A histidine sits on a helix among several phenylalanines, at the heart of a greasy patch bordered by lysines and arginines. This is the site that a nanobody (VHH) addresses on a DUF1330 domain-containing protein from Alphaproteobacteria. All structures here are generated by computer, and every effect on binding is a prediction drawn from them, with nothing measured.

Target sequence: MFQMLTCFNLKRGVGLEEFGAALESFISHLRETGLALGGSGVKRRCVETHLDTDRERGHEFFFVMDFRDKAQSDAAFDYLKARTPEGFRRHRAVFSRVRDQVFICWQDA

Starting nanobody: QVQLVESGGGLVQAGGSLRLSCAASGSDFWFLKMGWYRQAPGKQRELVAAISFMDDIDYADSVKGRFTLSRDNAKNTVYLQMNSLKPEDTAVYYCNVQSRSDYWGQGTQVTVSS

In silico complex, binder last:
Amino acid sequence: MFQMLTCFNLKRGVGLEEFGAALESFISHLRETGLALGGSGVKRRCVETHLDTDRERGHEFFFVMDFRDKAQSDAAFDYLKARTPEGFRRHRAVFSRVRDQVFICWQDA
Amino acid sequence: QVQLVESGGGLVQAGGSLRLSCAASGSDFWFLKMGWYRQAPGKQRELVAAISFMDDIDYADSVKGRFTLSRDNAKNTVYLQMNSLKPEDTAVYYCNVQSRSDYWGQGTQVTVSS
Repeated sequence: MFQMLTCFNLKRGVGLEEFGAALESFISHLRETGLALGGSGVKRRCVETHLDTDRERGHEFFFVMDFRDKAQSDAAFDYLKARTPEGFRRHRAVFSRVRDQVFICWQDA
Repeated sequence: QVQLVESGGGLVQAGGSLRLSCAASGSDFWFLKMGWYRQAPGKQRELVAAISFMDDIDYADSVKGRFTLSRDNAKNTVYLQMNSLKPEDTAVYYCNVQSRSDYWGQGTQVTVSS
């Protein structure tokens, strides 16, 4: 499995429910076209735990995309690069609403 | 090895125009923030314009309305159209690509004579 964490903040005035709907539409589109297995939906950072030891990230929100393997993630990358109407509309709907985004990818060691 | 090749600088009279180009090679950069910074003698390097992968463009206040940033993802190239140039635009202009590390071009001189 290949996974991609997106760390982000919402832009001023963007509601979480509005963003969650945009994200679900994007994840569903990639899943339905065979370009992803799915995703986690929006997660909020929980700082009320000693398990959260990171002092560097200022991000409030996260989501994880799940891919079968790196090849599927590469196909999704190329699909989004092509800016098809349906792909670009959903990709932009998510990322026009965020700021400070950082992407971290991993797979089995 | 990422390489950034700038072109289009030169000498122009005030009120004139120049178009800068920056071609990136060595990776696929459509997903990265790309843009231009400038540095005049005795001054700090400052942002001129940058474009995100979603085409959100950030312009310095001093160039808004006069400069236009665009990108061609197929060519991994950004363009800076500079109109209504002023002597205070005189600087070395640097192409920048932001990834895990910043990549910089070697710079191209723009000189605007009064």

Residues are numbered sequentially along each chain, without an antibody numbering scheme. In the nanobody's CDR1, Trp30 lies against the target's Phe77, Leu80, Lys81 and His91, and Phe31 against Met4, Phe77 and Phe103. In CDR2, Phe53 and Met54 cover the target's His91 and Phe95. Around them, the binder's Asp28, Asp55 and Asp56 form salt bridges with the target's Lys81, Arg83 and Lys11, respectively. All mutations are in the nanobody, and each variant is built on and compared with the incumbent, the best design so far.

The first variant combines Trp30Phe with Asp56Arg and underperforms badly in silico. No reliable pose emerges, so the new contacts are unknown. Phenylalanine keeps an aromatic ring at position 30, whereas arginine puts a positive charge where Asp56 pairs with the target's Lys11, making repulsion a plausible cause.

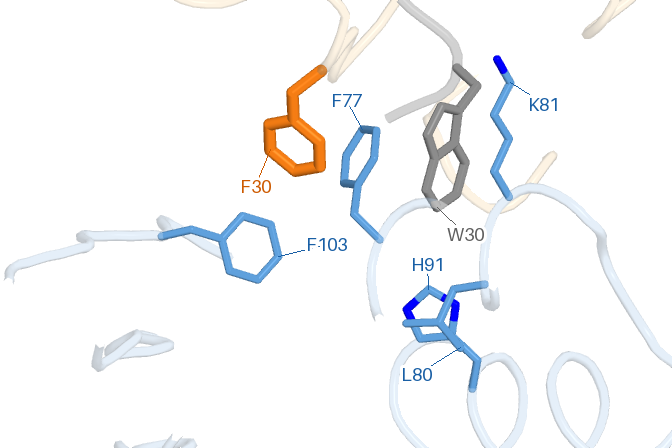
Trp30Phe, laid onto the earlier pose near the target's Phe77, Leu80, Lys81 and His91, with the old side chain gray, the new one orange and target residues blue. In every panel, a dashed line is a polar contact in that particular model; the text counts only contacts that most of the models share.

With Phe53Tyr and Asp55Gly, the modelled interface deteriorates sharply, and the nanobody cannot be placed with confidence. Tyrosine adds a hydroxyl to a ring that rests on the target's His91 and Phe95, while glycine removes the carboxylate that pairs with Arg83. Either could be costly.

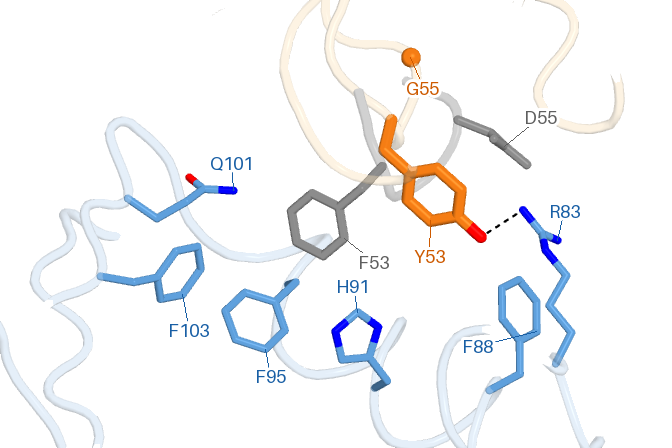
Phe53Tyr and Asp55Gly with the target's Arg83, Phe88, His91 and Phe95.

Phe31Arg with Asp55Thr also underperforms by a wide margin in silico, leaving the pose uncertain. The first mutation brings a charge to the target's hydrophobic Met4, Phe77 and Phe103, where shedding water would probably be expensive. The second takes away the acid facing Arg83.

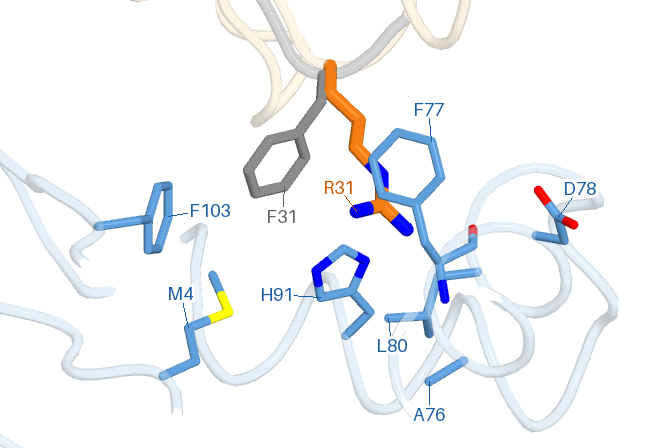
Phe31Arg, overlaid on the earlier pose beside the target's Met4, Phe77 and Phe103.

Asp28Ser and Asp55Tyr together make the modelled interface deteriorate severely. There is no dependable structure to inspect, but neither neutral side chain can replace the salt bridges to the target's Lys81 and Arg83. Charge pairing at the rim may help hold both loops in place.

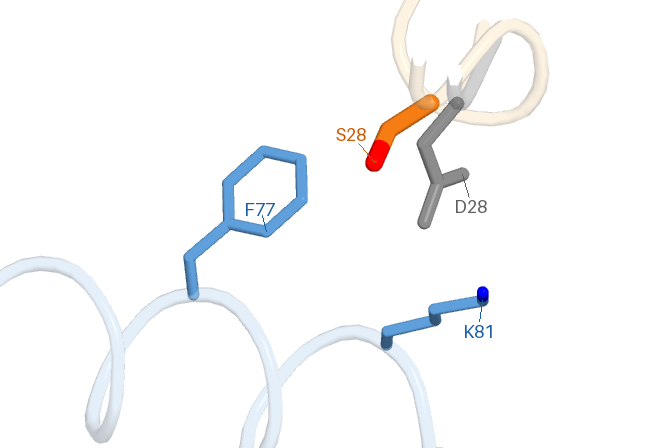
Asp28Ser, superimposed on the earlier pose with the target's Phe77 and Lys81.

Next come Phe53Leu and Asp56Tyr, which underperform heavily in silico and yield no convincing binding mode. Leucine offers the target's His91 and Phe95 a branched shape in place of a flat ring, and tyrosine offers Lys11 no negative charge. Their effects cannot be separated.

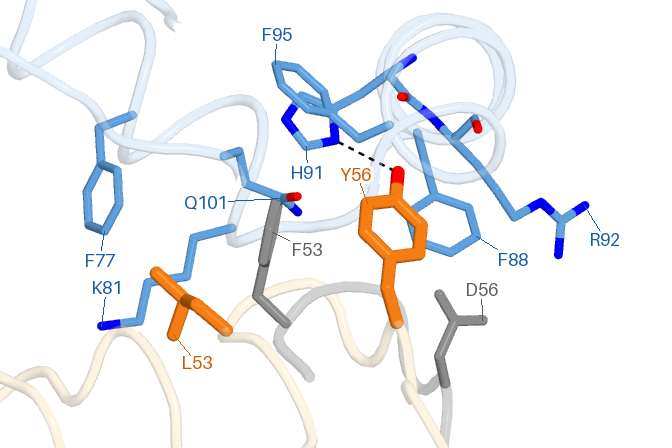
Asp56Tyr and Phe53Leu with the target's Phe88, His91, Arg92 and Phe95.

When Trp30Met accompanies Phe53Tyr, the modelled interface deteriorates greatly, and its geometry is left unresolved. All the acids remain, so keeping them is evidently not enough. A flexible methionine may cover the target's Phe77 and Leu80 less well than a ring does, or the added hydroxyl may suit the Phe95 surface poorly.

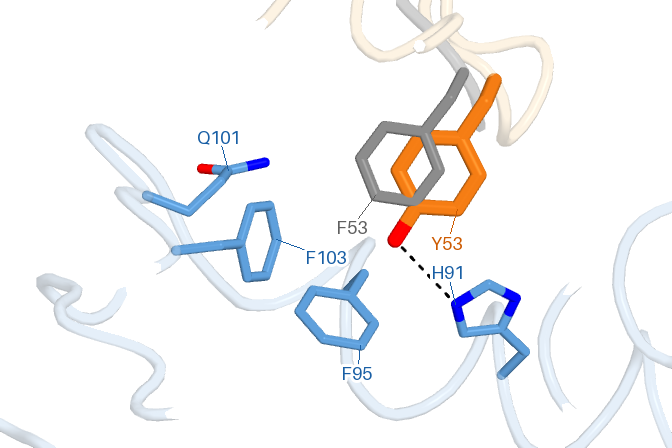
Phe53Tyr beside the target's His91, Phe95, Gln101 and Phe103.

A variant carrying Asp28Leu, Phe31Ile and Phe53Val underperforms drastically in silico, without a trustworthy pose. It gives up the acid paired with the target's Lys81 and shrinks the side chains facing Phe77 and Phe95. With these changes made together, none can be singled out.

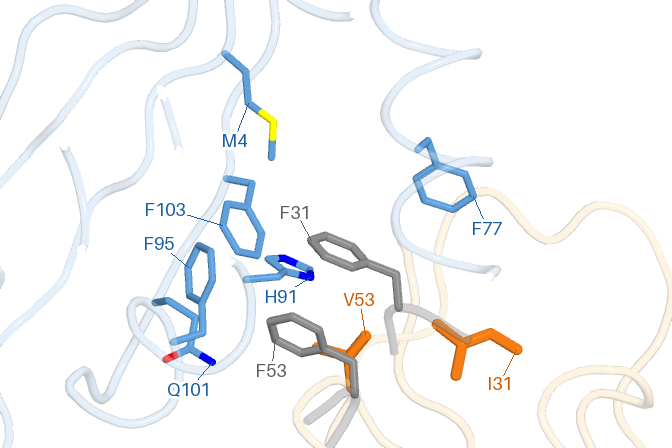
Phe53Val and Phe31Ile, laid onto the earlier pose among the target's Met4, Phe77, His91, Phe95 and Phe103.

Under Trp30Thr, Phe53Met and Asp56Gln, the modelled interface deteriorates steeply, and docking is again uncertain. Methionine preserves hydrophobic character, but threonine is probably too small to span the target's Phe77, Leu80 and His91. Glutamine can accept hydrogen bonds yet cannot form a salt bridge with Lys11.

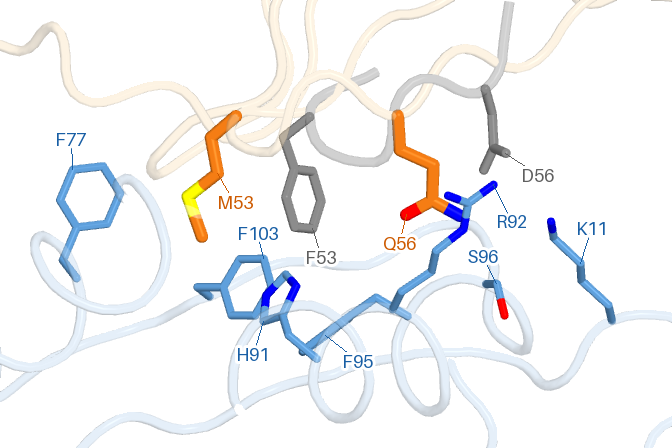
Phe53Met and Asp56Gln with the target's Lys11, His91, Phe95 and Ser96.

Trp30Ser paired with Asp55Glu underperforms far below the incumbent in silico and gives no credible complex. Glutamate keeps the charge facing the target's Arg83, though with a longer reach. Serine removes nearly all the bulk that lies against Phe77 and Leu80, which seems the greater disturbance.

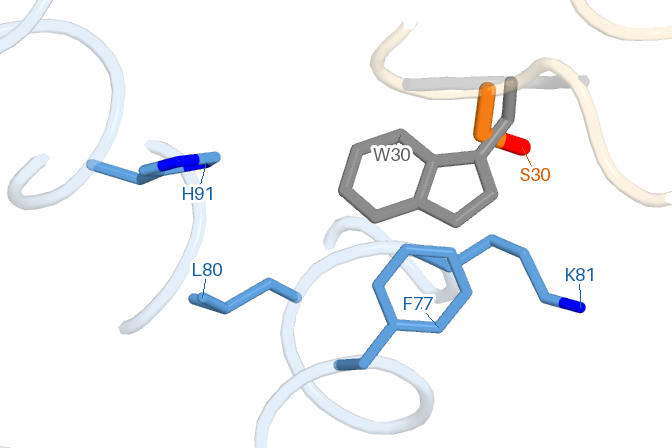
Trp30Ser beside the target's Phe77, Leu80, Lys81 and His91.

With Phe31Ile, Met54Val and Asp56Glu, the modelled interface improves. The binder's Glu56 keeps the salt bridge to the target's Lys11 and also reaches Ser96. Val54 retains contact with His91, Arg92 and Phe95, including the backbone hydrogen bond to Arg92, but lets go of Phe88, which the binder's Asp55 now touches. Ile31 has no consistent partner.

Elsewhere, the binder's Leu32 meets the target's Phe103 and framework residue Asn73 meets Arg83, while Asp28 loses its packing on Lys81 and Trp30 slips off Leu80. The longer acid may fit the rim better, but the gain belongs to the whole set. All three mutations pass into the new incumbent.

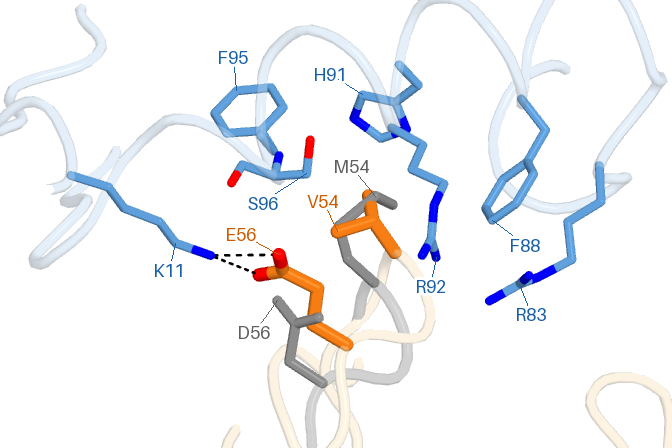
Met54Val and Asp56Glu with the target's Lys11, Phe88, His91, Arg92, Phe95 and Ser96.

Adding Leu32Met, Phe53Gln and Asp55Tyr produces a variant that underperforms severely in silico and cannot be positioned reliably. Methionine changes the side chain touching the target's Phe103, glutamine brings a polar amide to Phe95, and tyrosine removes the charge facing Arg83. The latter two look the less suitable chemically.

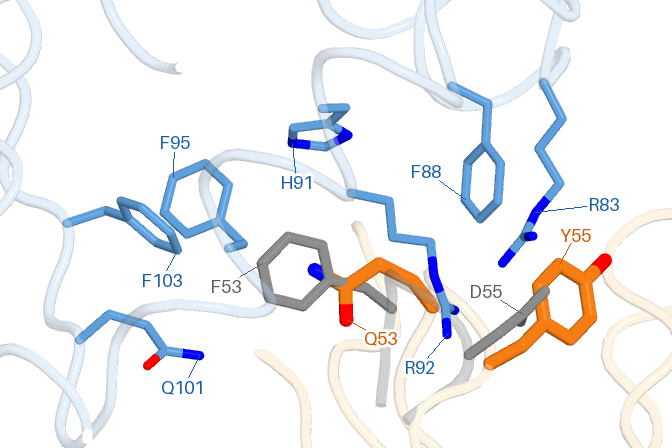
Phe53Gln and Asp55Tyr, overlaid on the earlier pose near the target's Arg83, Phe88, His91 and Phe95.

Phe29Ile, Phe53Lys and Val54Ile cause a large deterioration of the modelled interface, with no settled pose. The binder's Phe29 only grazes the target's Phe77 and Lys81, though it may support its own loop, and isoleucine at 54 is a modest enlargement. The likelier problem is a lysine charge against the target's His91 and Phe95, on an already basic site.

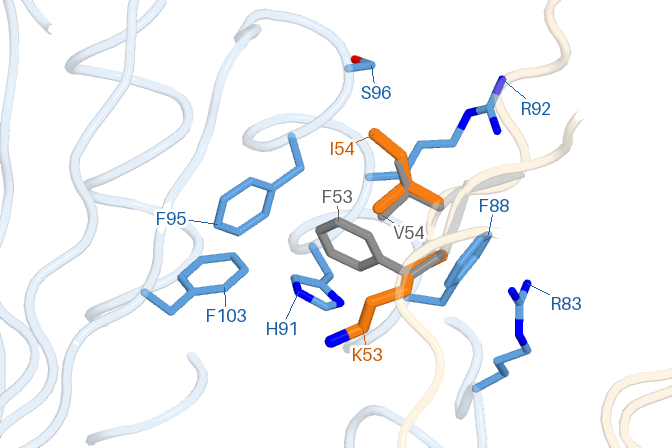
Phe53Lys and Val54Ile, superimposed on the earlier pose with the target's Arg83, His91, Arg92 and Phe95.

The combination of Leu32His and Phe53Met outperforms the incumbent in silico. Met53 lacks the hydrogen bond that Phe53 makes through the backbone to the target's Arg83, but it keeps His91 and Phe95 and extends to Phe103. His32, unlike the leucine, makes no lasting contact. The binder's Asp28 now rests on the target's Phe77 and Lys81, Trp30 regains Leu80, and Asn73 leaves Arg83.

A flexible, nonpolar chain may follow this surface better than a rigid ring, although the histidine could contribute indirectly. The result also suggests that methionine's earlier poor showing owed more to its companion mutations. Both changes are carried forward.

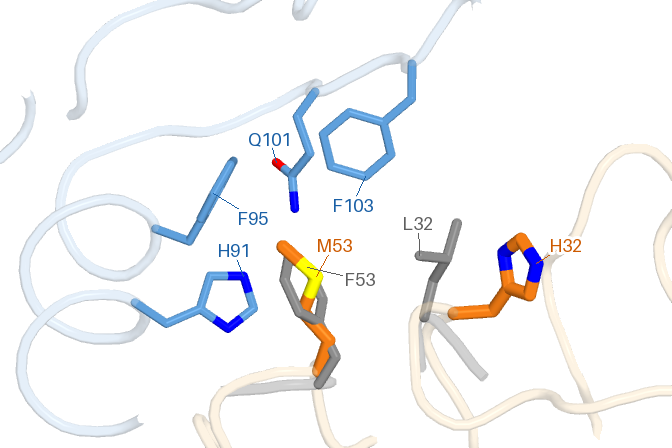
Phe53Met and Leu32His with the target's His91, Phe95, Gln101 and Phe103.

Trp30Phe returns alongside Ile31Leu, and the modelled interface improves. Phe30 touches the same target residues as the tryptophan: Phe77, Leu80, Lys81 and His91. Leu31 lies on Phe77 and Phe103, as Ile31 has come to do in the incumbent, and the binder's Asn73 loses a hydrogen bond to the target's Lys81 backbone. These contacts do not explain the gain, which may reflect a subtler fit of shapes. The incumbent takes both mutations.

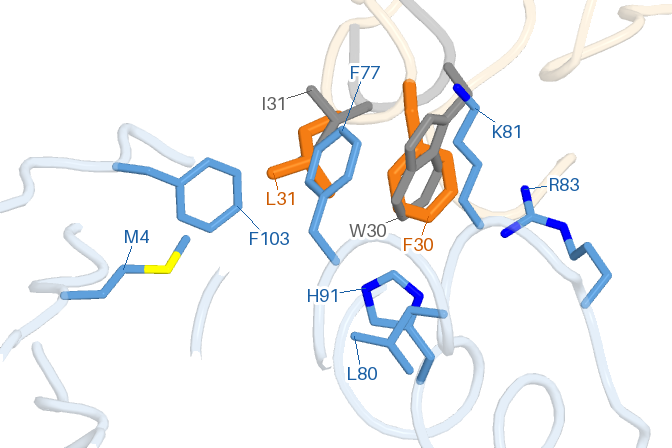
Trp30Phe and Ile31Leu among the target's Phe77, Leu80, Lys81, His91 and Phe103.

Leu31Val with Glu56Thr underperforms by a long way in silico. Val31 still reaches the target's Phe77 and Phe103, but Thr56 merely brushes Lys11 and Ser96, and the salt bridge is gone. That loss is the clearest candidate, though the smaller valine may also pack less fully.

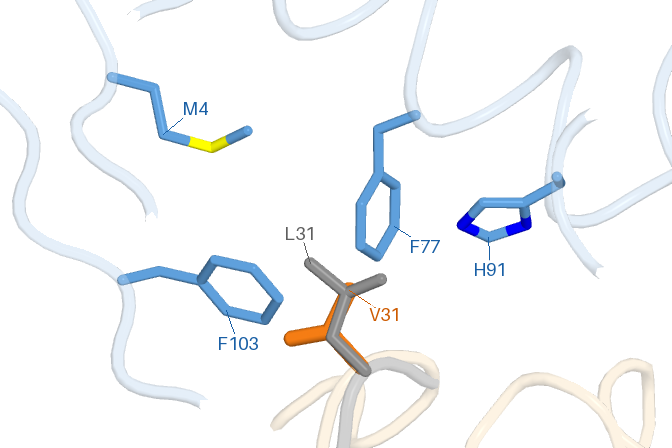
Leu31Val beside the target's Met4, Phe77, His91 and Phe103.

After Phe30Tyr and Asp55Tyr, the modelled interface deteriorates sharply. Tyr30 gains a hydrogen bond to the target's His91 but loses Leu80. Tyr55 lies against Arg83 and Phe88 without the aspartate's salt bridge. The new hydrogen bond apparently cannot make up for the lost packing and charge pairing.

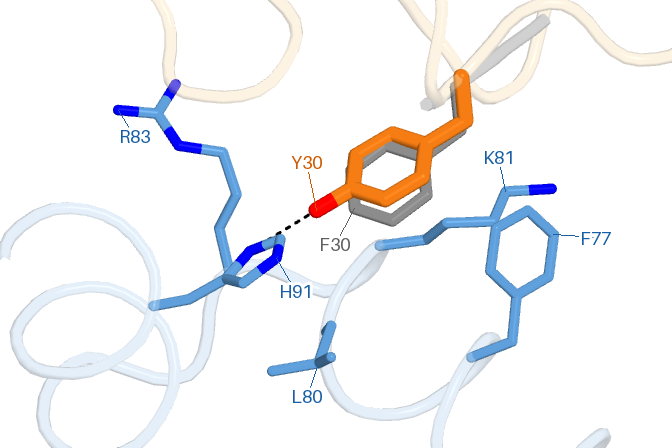
Phe30Tyr with the target's Phe77, Leu80, Lys81 and His91.

Asp28Tyr and Glu56Leu give a variant that underperforms greatly in silico. Tyr28 keeps the target's Phe77 but loses Lys81, while Leu56 rests on Arg92 and Ser96 and abandons Lys11. The binder's Phe30 also parts from the target's His91, and Leu31 from Phe103. Trading salt bridges for greasy contacts at the rim seems to loosen the centre as well.

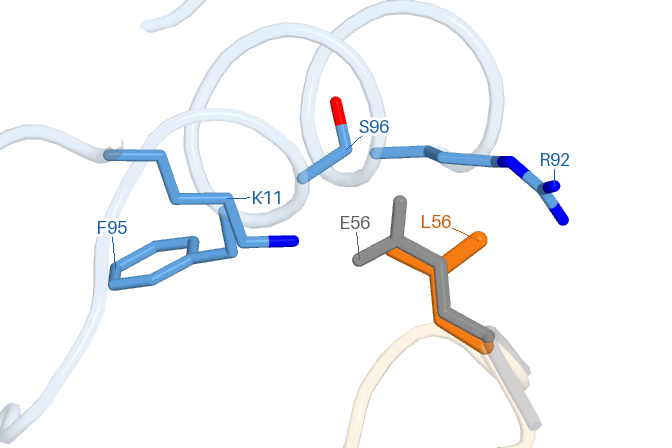
Glu56Leu with the target's Lys11, Arg92, Phe95 and Ser96.

The best design overall carries Trp30Phe, Phe31Leu, Leu32His, Phe53Met, Met54Val and Asp56Glu. It far outperforms the starting nanobody in silico, and its interface is predicted with confidence.

Final nanobody: QVQLVESGGGLVQAGGSLRLSCAASGSDFFLHKMGWYRQAPGKQRELVAAISMVDEIDYADSVKGRFTLSRDNAKNTVYLQMNSLKPEDTAVYYCNVQSRSDYWGQGTQVTVSS

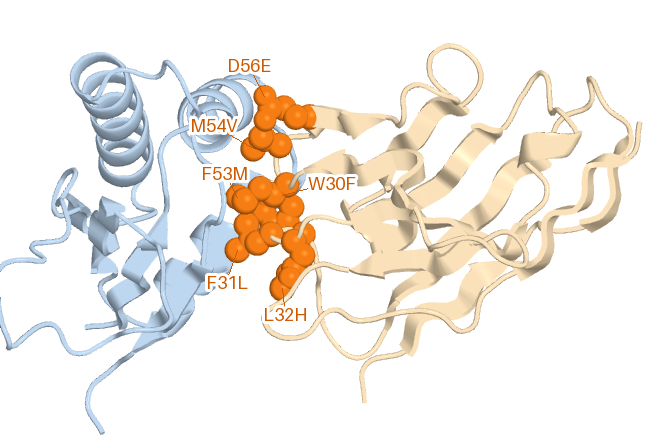
The whole final complex, with the target pale blue, the binder pale orange and side chains that differ from the start shown as orange spheres.

For this target, the predictions favor a hydrophobic centre held between acidic side chains. In the binder's CDR1, they favor phenylalanine at 30, against the target's Phe77, Leu80, Lys81 and His91, and leucine at 31, against Phe77 and Phe103. In CDR2, they favor methionine at 53, across His91, Phe95 and Phe103, and a compact valine at 54, with its backbone hydrogen bond to Arg92. At the rim, the binder's Asp28, Asp55 and Glu56 answer the target's Lys81, Arg83 and Lys11.

The predictions argue against neutralizing or reversing those acids, putting small polar residues at 30, or bringing charged or polar groups to 31 and 53. Because every variant changes several residues, these preferences are inferred from recurring patterns, with the firmest being that every variant giving up one of the rim acids is predicted to bind far worse.